Reading the interface of a minibinder against a head tail connector protein

The target is a head tail connector protein, or possibly one domain of it. Its binding site is largely helical, with nonpolar side chains set among polar ones and loops at the margins.

Target sequence: MNNILNTLVELLPDVSEKVLQYYILQATNYFLTTTNLTAVPPNAYTVIINMVLEDVNIRGYEGLQNTNLSGVAYAFNANYSPKILNQIGQFRAITW

Starting minibinder, 90 residues: SADSQQALNKLLRVIMYLSDEQAEAFVEVFTDNFEEAFDVMIEDLEESEDGSEEERELKQALTEAKDAVKDNPKLPAQILSILKIVFGDD

Predicted starting complex, target first:
């Protein structure tokens, strides 16, 4: 079974599992808030993975591995690329 | 919604300090009764009683998250989805 964490551990072996979990938490929270869904559907798991990959690529992971949870607050305000924002938007629930 | 987002962020901070065993146990209790899951964690922090700044912040974050979840019926399902993705069965 492929889950998001196992996939990311294999793609980013230099990033600690705890940091990956943190990025996954941030990405899923952003996804659910933006789409207004109650659960991440399985067909959006690739979108979550791409969000974490972009977060790691742009923001790095060194601060998270050596900093308390207060340092993570700015990571929750990730500004995703237009491609990823469009992918997220395709799952938006029909409620204004 | 801003209140719900802030409470969720605080809960996620607490969960990231848990061991894998503690996180799994939290998910199991949360699945059955989300209020009990919060209460168990708050009780555990009260039992330590060493009064560190981090422990006070964690207790406050759990209390705020519990209150926000009680007031927002969509939040329990969202929290459960996030927890299962992060800590769920591999």

The site centres on the target helix bearing Gln21, Leu25, Thr28, Asn29 and Leu32, which the binder meets with its helices 1 and 5. All structures and effects on binding here are a prediction model's presumably sensible guesses, and none has been measured. Each design is compared with its parent, the best design so far. Mutations are always in the binder, and target residues are identified as such.

Problem 1. What does Val86Pro, in helix 5, do?

Solution. The modelled interface deteriorates sharply. Val86 rests against target Gln21, Ile24 and Leu25, whereas the proline design cannot be placed reliably. Proline lacks a backbone amide hydrogen and probably distorts this end of the helix. The parent stays.

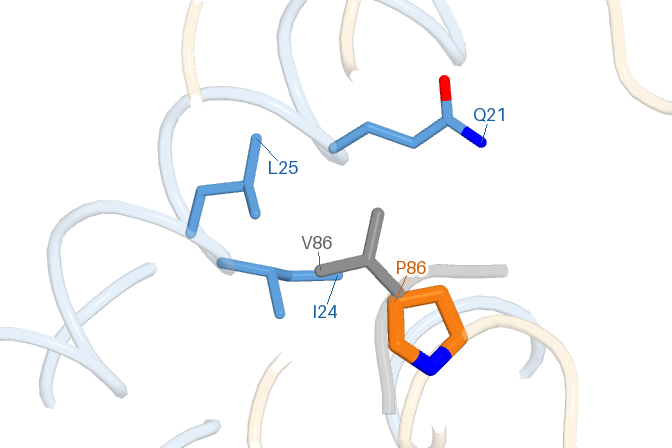
Val86Pro laid onto the parent's pose near target Gln21, Ile24 and Leu25, with the old side chain gray, the new one orange and target residues blue. Here and below, any dashes link polar atoms that lie close in one sampled model; the discussion ignores those that don't recur across predictions.

Problem 2. How do Tyr17Asp in helix 1 and Ile82Leu in helix 5 fare?

Solution. By the model, this design is much less likely to bind. Tyr17 has no consistent partner, but Ile82 lies against target Leu25, Asn29 and Leu32. No dependable binding arrangement remains. Leucine's different branching or the new charge could be responsible.

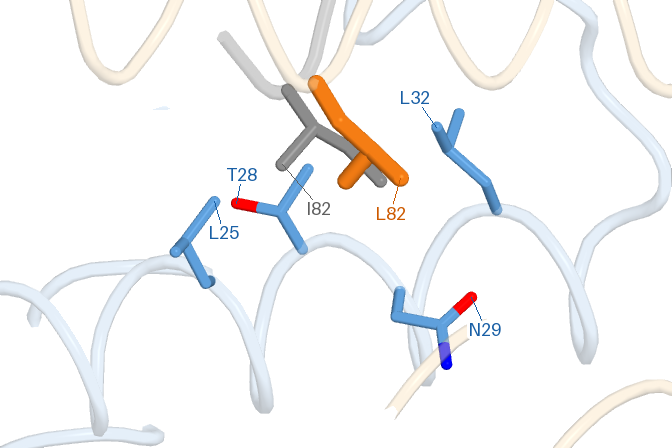
Ile82Leu beside target Leu25, Thr28, Asn29 and Leu32.

Problem 3. What follows from Met16Val in helix 1 and Asp90Leu at the chain's end?

Solution. The modelled interface is about as good as before, and the parent stays. Met16 touches target Gln21, Tyr22 and Leu25 and makes a backbone hydrogen bond to target Lys18. Valine meets target Leu69 instead, while binder Ile15 takes up target Leu25, perhaps compensating. Position 90 makes little contact either way.

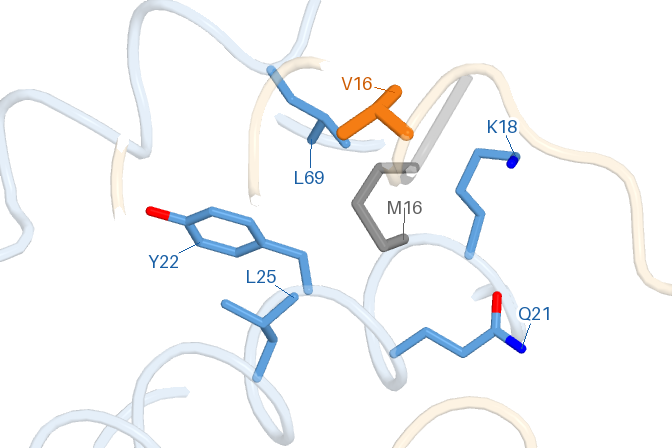
Met16Val with target Lys18, Gln21, Tyr22, Leu25 and Leu69.

Problem 4. What happens with Leu8Glu and Met16Lys, both in helix 1?

Solution. Binding becomes far less likely, by the model. Leu8 lies against target Asn29, and Met16 against target Tyr22 and Leu25, but the mutant finds no convincing position. Burying charges in place of nonpolar side chains is plausibly costly, though neither mutation is tested alone.

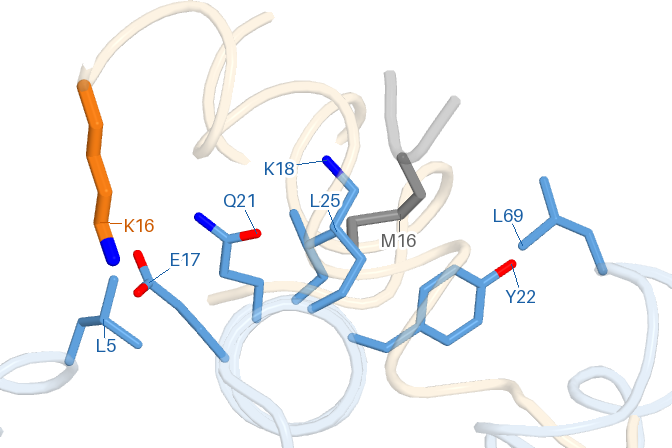
Met16Lys laid onto the parent's pose near target Lys18, Gln21, Tyr22 and Leu25.

Problem 5. How does Tyr17Met combine with Ile85Met in helix 5?

Solution. The modelled interface deteriorates. Ile85 nestles among target Ile4, Thr28, Val40 and Tyr45, while Tyr17 makes no lasting contact. The mutant's placement is uncertain. Flexible methionine may fill that mostly nonpolar hollow less well, although position 17 could also matter.

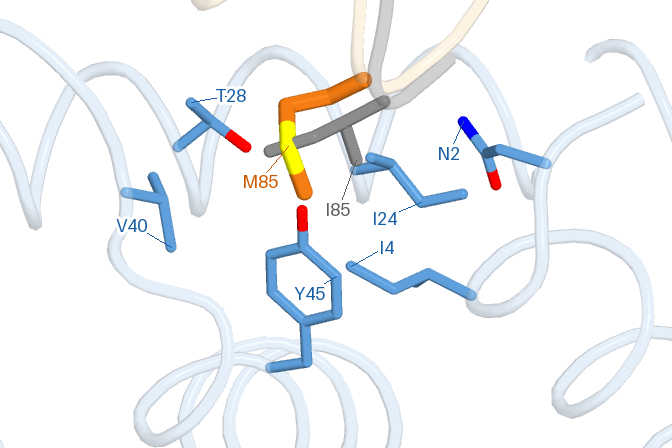
Ile85Met among target Ile4, Thr28, Val40 and Tyr45.

Problem 6. What about Tyr17Leu with Lys74His in helix 5?

Solution. This design is less likely to bind, by the model, and has no reliable placement. Lys74 hydrogen bonds to the side chain and backbone of target Asn36 and touches target Thr38. Histidine may be too short for this, but its effect cannot be separated from the loss of Tyr17.

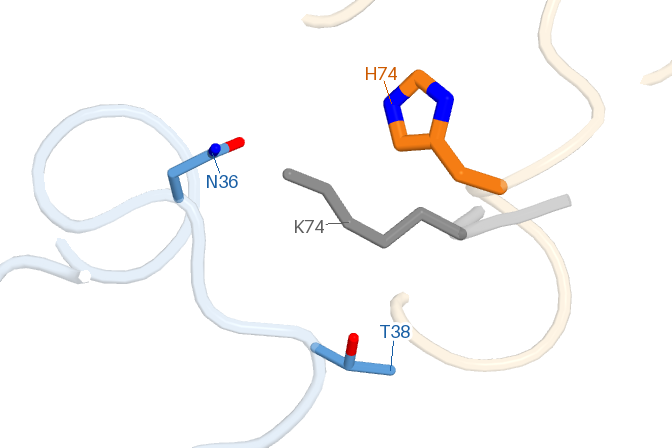
Lys74His beside target Asn36 and Thr38.

Problem 7. What does Leu12Ile, in helix 1, do?

Solution. The modelled interface improves, and this design becomes the parent. Isoleucine keeps leucine's contacts with target Leu25 and Asn29 and adds target Gln26. Binder Gln5 and Arg13 gain backbone hydrogen bonds to target Asn29 and Ser70, respectively, although binder Asn9 loses its bond to the former. Binder Asp20 also no longer sits near the like charge of target Glu17. Branching closer to the backbone seems to reseat the helix favorably.

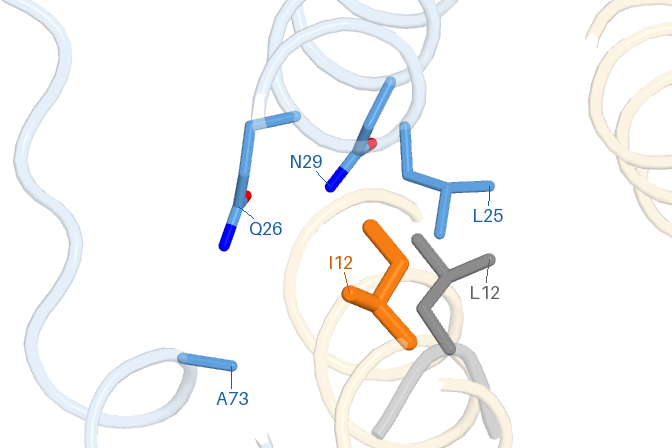
Leu12Ile with target Leu25, Gln26, Asn29 and Ala73.

Problem 8. How does Gln78Tyr, in helix 5, fare?

Solution. The model makes it less likely to bind. Gln78 hydrogen bonds to the backbone of target Leu37 and Thr38, whereas tyrosine bonds to target Asn29 and Thr33. The recently gained bonds of binder Gln5 and Arg13 disappear, suggesting that the ring both releases the target loop and disturbs helix 1.

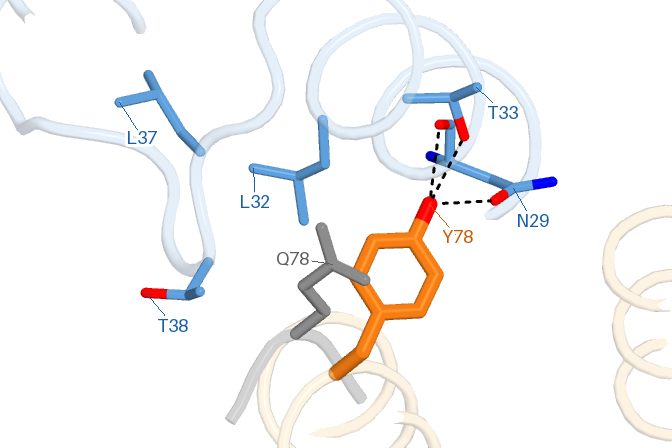
Gln78Tyr near target Asn29, Leu32, Thr33, Leu37 and Thr38.

Problem 9. What is the effect of Ile82Val?

Solution. The modelled interface holds roughly level, so the parent stays. Valine, one carbon smaller, retains target Leu25 and Thr28 but no longer reaches target Leu32. That contact appears dispensable here.

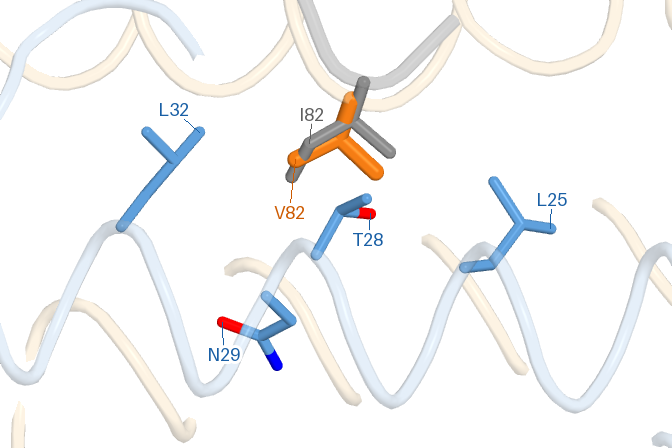
Ile82Val beside target Leu25, Thr28, Asn29 and Leu32.

Problem 10. What comes of Ile15Ser in helix 1 with Ile85Leu?

Solution. The modelled interface deteriorates greatly. Ile15 only grazes target Lys18 and Leu25, while Ile85 sits against target Ile4, Thr28 and Val40. The mutant cannot be positioned with confidence. Serine may weaken the binder's own packing, or leucine may fit the hollow poorly.

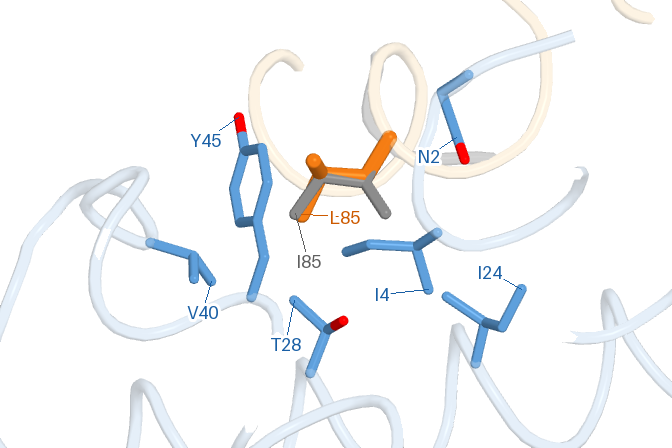
Ile85Leu among target Ile4, Ile24, Thr28 and Val40.

Problem 11. How do Leu8Ile and, in helix 5, Phe87Tyr perform?

Solution. The design is more likely to bind, by the model, and both mutations are carried forward. Position 8 still rests on target Asn29. Phe87 skims target Gln21, and tyrosine also brushes target Leu25. Binder Ser1 gains a backbone hydrogen bond with target Thr33, while binder Gln78 loses one with target Thr38. These exchanges do not clearly explain the gain.

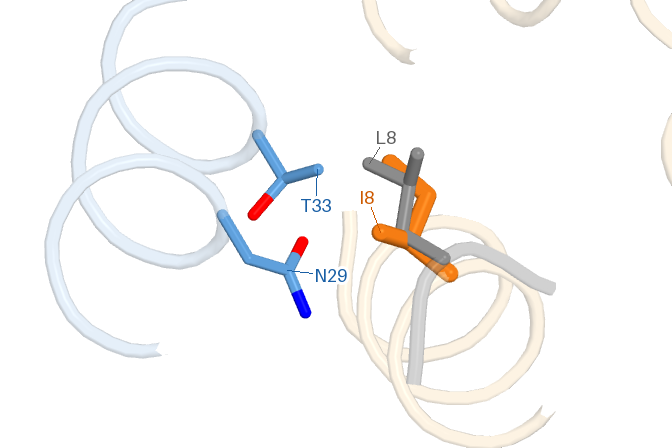
Leu8Ile beside target Asn29 and Thr33.

Problem 12. What does Ile85Glu do?

Solution. The modelled interface deteriorates. In this parent, isoleucine contacts target Met1, Thr28 and Val40, and glutamate keeps only the threonine. As a lone mutation, this shows that position 85 matters to the prediction, probably because a carboxylate is poorly suited to such nonpolar surroundings.

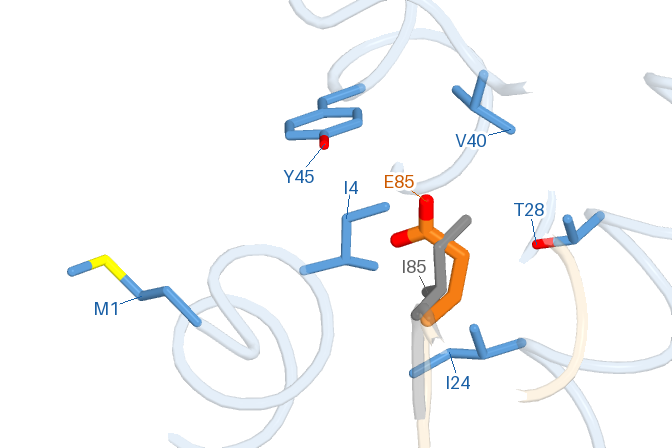
Ile85Glu among target Met1, Ile4, Thr28 and Val40.

Problem 13. What follows from Ser4Asn and Asn9Gln in helix 1?

Solution. Binding is about equally likely, by the model, and the parent stays. Position 4 loosens its contact with target Thr33. Asn9 hydrogen bonds to target Gln26 and the backbone of target Ala73, while the longer glutamine reaches the backbone of target Phe76. One polar attachment may substitute for another.

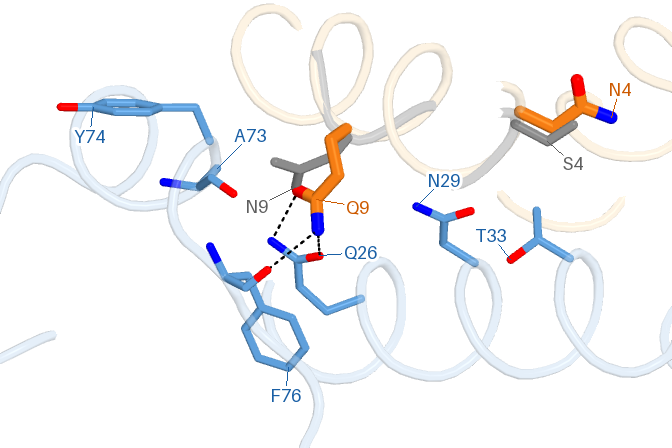
Ser4Asn and Asn9Gln with target Gln26, Thr33, Ala73 and Phe76.

Problem 14. How does Tyr17Phe fare with Lys84Phe in helix 5?

Solution. By the model, the pair makes binding less likely. Tyr17 just brushes target Ser70, as Lys84 does target Met1, and neither phenylalanine finds a stable partner. Binder Arg13 loses its hold on target Ser70 and Tyr74, so the harm may be indirect. Which mutation causes it is unclear.

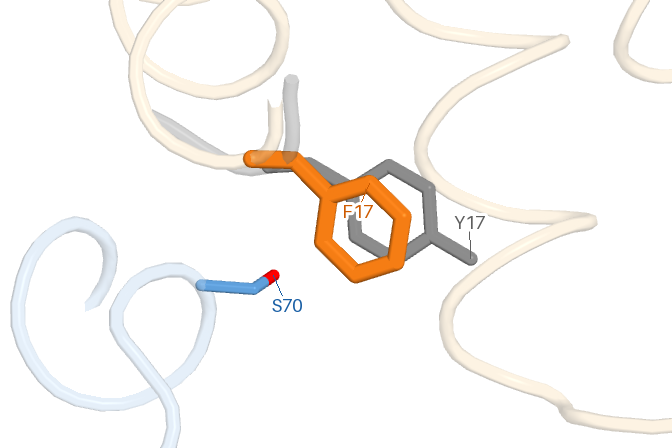
Tyr17Phe near target Ser70.

Problem 15. What happens with Ile8Thr and Asn9Val?

Solution. The modelled interface deteriorates. Threonine still meets target Asn29. Valine touches target Gln26, but its side chain cannot make asparagine's hydrogen bonds to that residue and target Ala73. Binder Ser1 and Arg13 lose bonds too. A thinner polar network is a plausible cause, with either mutation contributing.

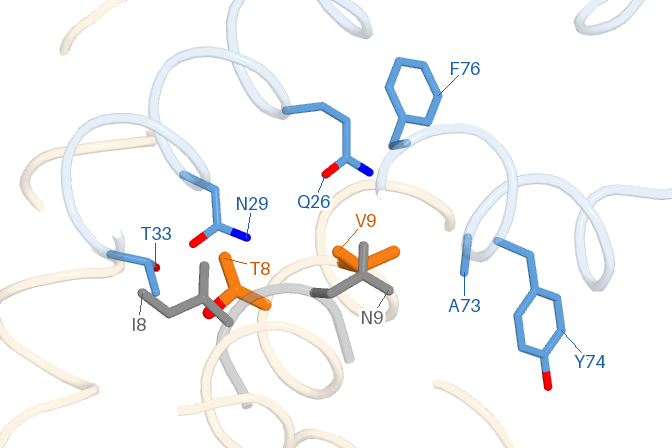
Ile8Thr and Asn9Val with target Gln26, Asn29, Thr33 and Ala73.

Problem 16. What about Leu18Arg, in the loop after helix 1, with Ser81Leu in helix 5?

Solution. This design is far less likely to bind, by the model. Position 18 goes from grazing target Lys18 to making a backbone hydrogen bond with it. Ser81 touches target Ala39 and bonds to the backbone of target Val40, whereas leucine only leans on target Thr38. Bulk beside that loop may be unwelcome, though the arginine could share the blame.

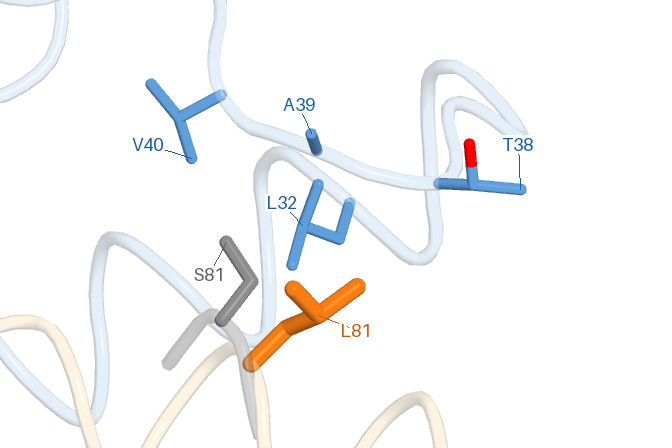
Ser81Leu beside target Leu32, Thr38, Ala39 and Val40.

Problem 17. How do Ile12Thr and Ile82Gln perform?

Solution. The modelled interface deteriorates severely. Both isoleucines cover target Leu25 and Asn29. Threonine keeps the leucine and adds target Tyr22, but leaves target Gln26 and Asn29. Glutamine hydrogen bonds to target Thr28 and the backbone of target Leu25. Those bonds presumably fail to repay the cost of putting two polar groups in the centre of the interface.

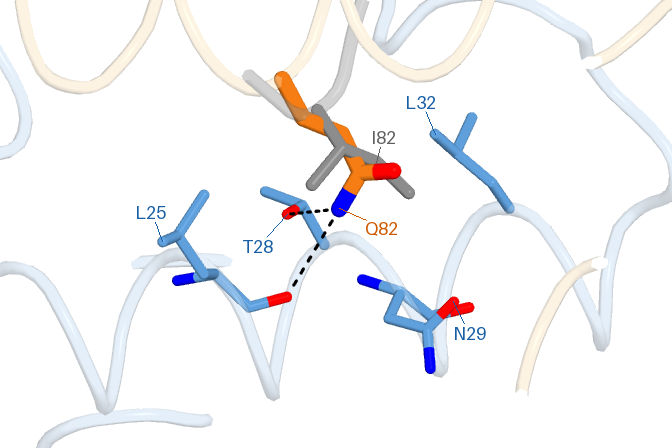
Ile82Gln with target Leu25, Thr28, Asn29 and Leu32.

Problem 18. What comes of Met16Leu with Ile82Val?

Solution. The modelled interface improves, and both mutations are kept. Leucine retains methionine's contacts with target Tyr22, Leu69 and Ser70 and trades target Lys18 for nonpolar target Leu25. Valine gives up target Leu32, and binder Ser81 shifts its hydrogen bond from target Val40 to target Thr38. Since Ile82Val was neutral earlier, leucine's fit is the likelier cause, but that test used a different parent.

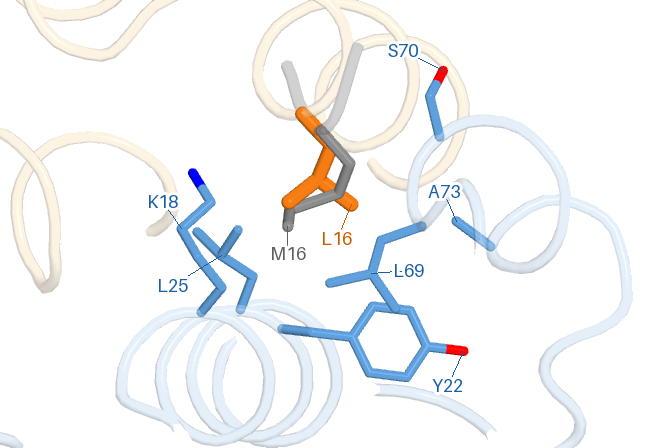
Met16Leu among target Lys18, Tyr22, Leu25, Leu69 and Ser70.

This last design is the best overall, carrying Leu8Ile, Leu12Ile, Met16Leu, Ile82Val and Phe87Tyr. By the model, it is far more likely to bind than the start, and its interface is confidently predicted.

Final sequence: SADSQQAINKLIRVILYLSDEQAEAFVEVFTDNFEEAFDVMIEDLEESEDGSEEERELKQALTEAKDAVKDNPKLPAQILSVLKIVYGDD

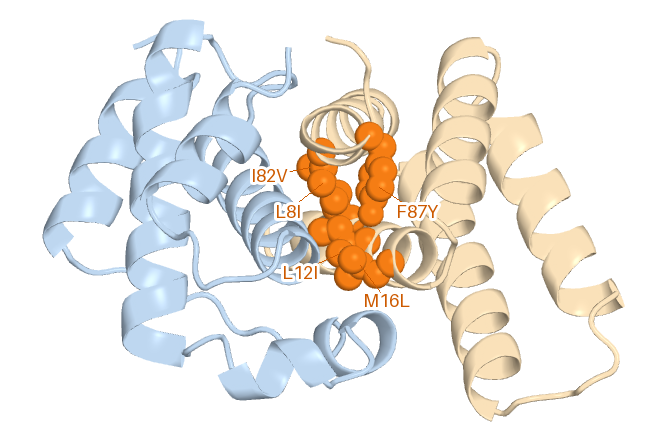
The final complex, with the target pale blue, the binder pale orange and side chains that differ from the start as orange spheres.

The predictions favor a nonpolar centre laid over target Leu25 and its neighbours. On the binder, that means isoleucine at 12, leucine at 16, valine or isoleucine at 82, isoleucine at 85 and valine at 86. Isoleucine at 8 and tyrosine at 87 are supported only as a pair. Around this centre they favor hydrogen bonding side chains: an amide at binder position 9, and binder Lys74, Gln78 and Ser81 facing the target loop from Asn36 to Val40.

Single mutations argue against proline at binder position 86, glutamate at 85 and tyrosine at 78. Paired mutations suggest, less directly, avoiding charge at 8 and 16, polar groups at 12 and 82, bulk at 81 and replacement of Tyr17. Within the nonpolar centre, shape appears to count as well as hydrophobicity, since even exchanging leucine and isoleucine can change predicted binding.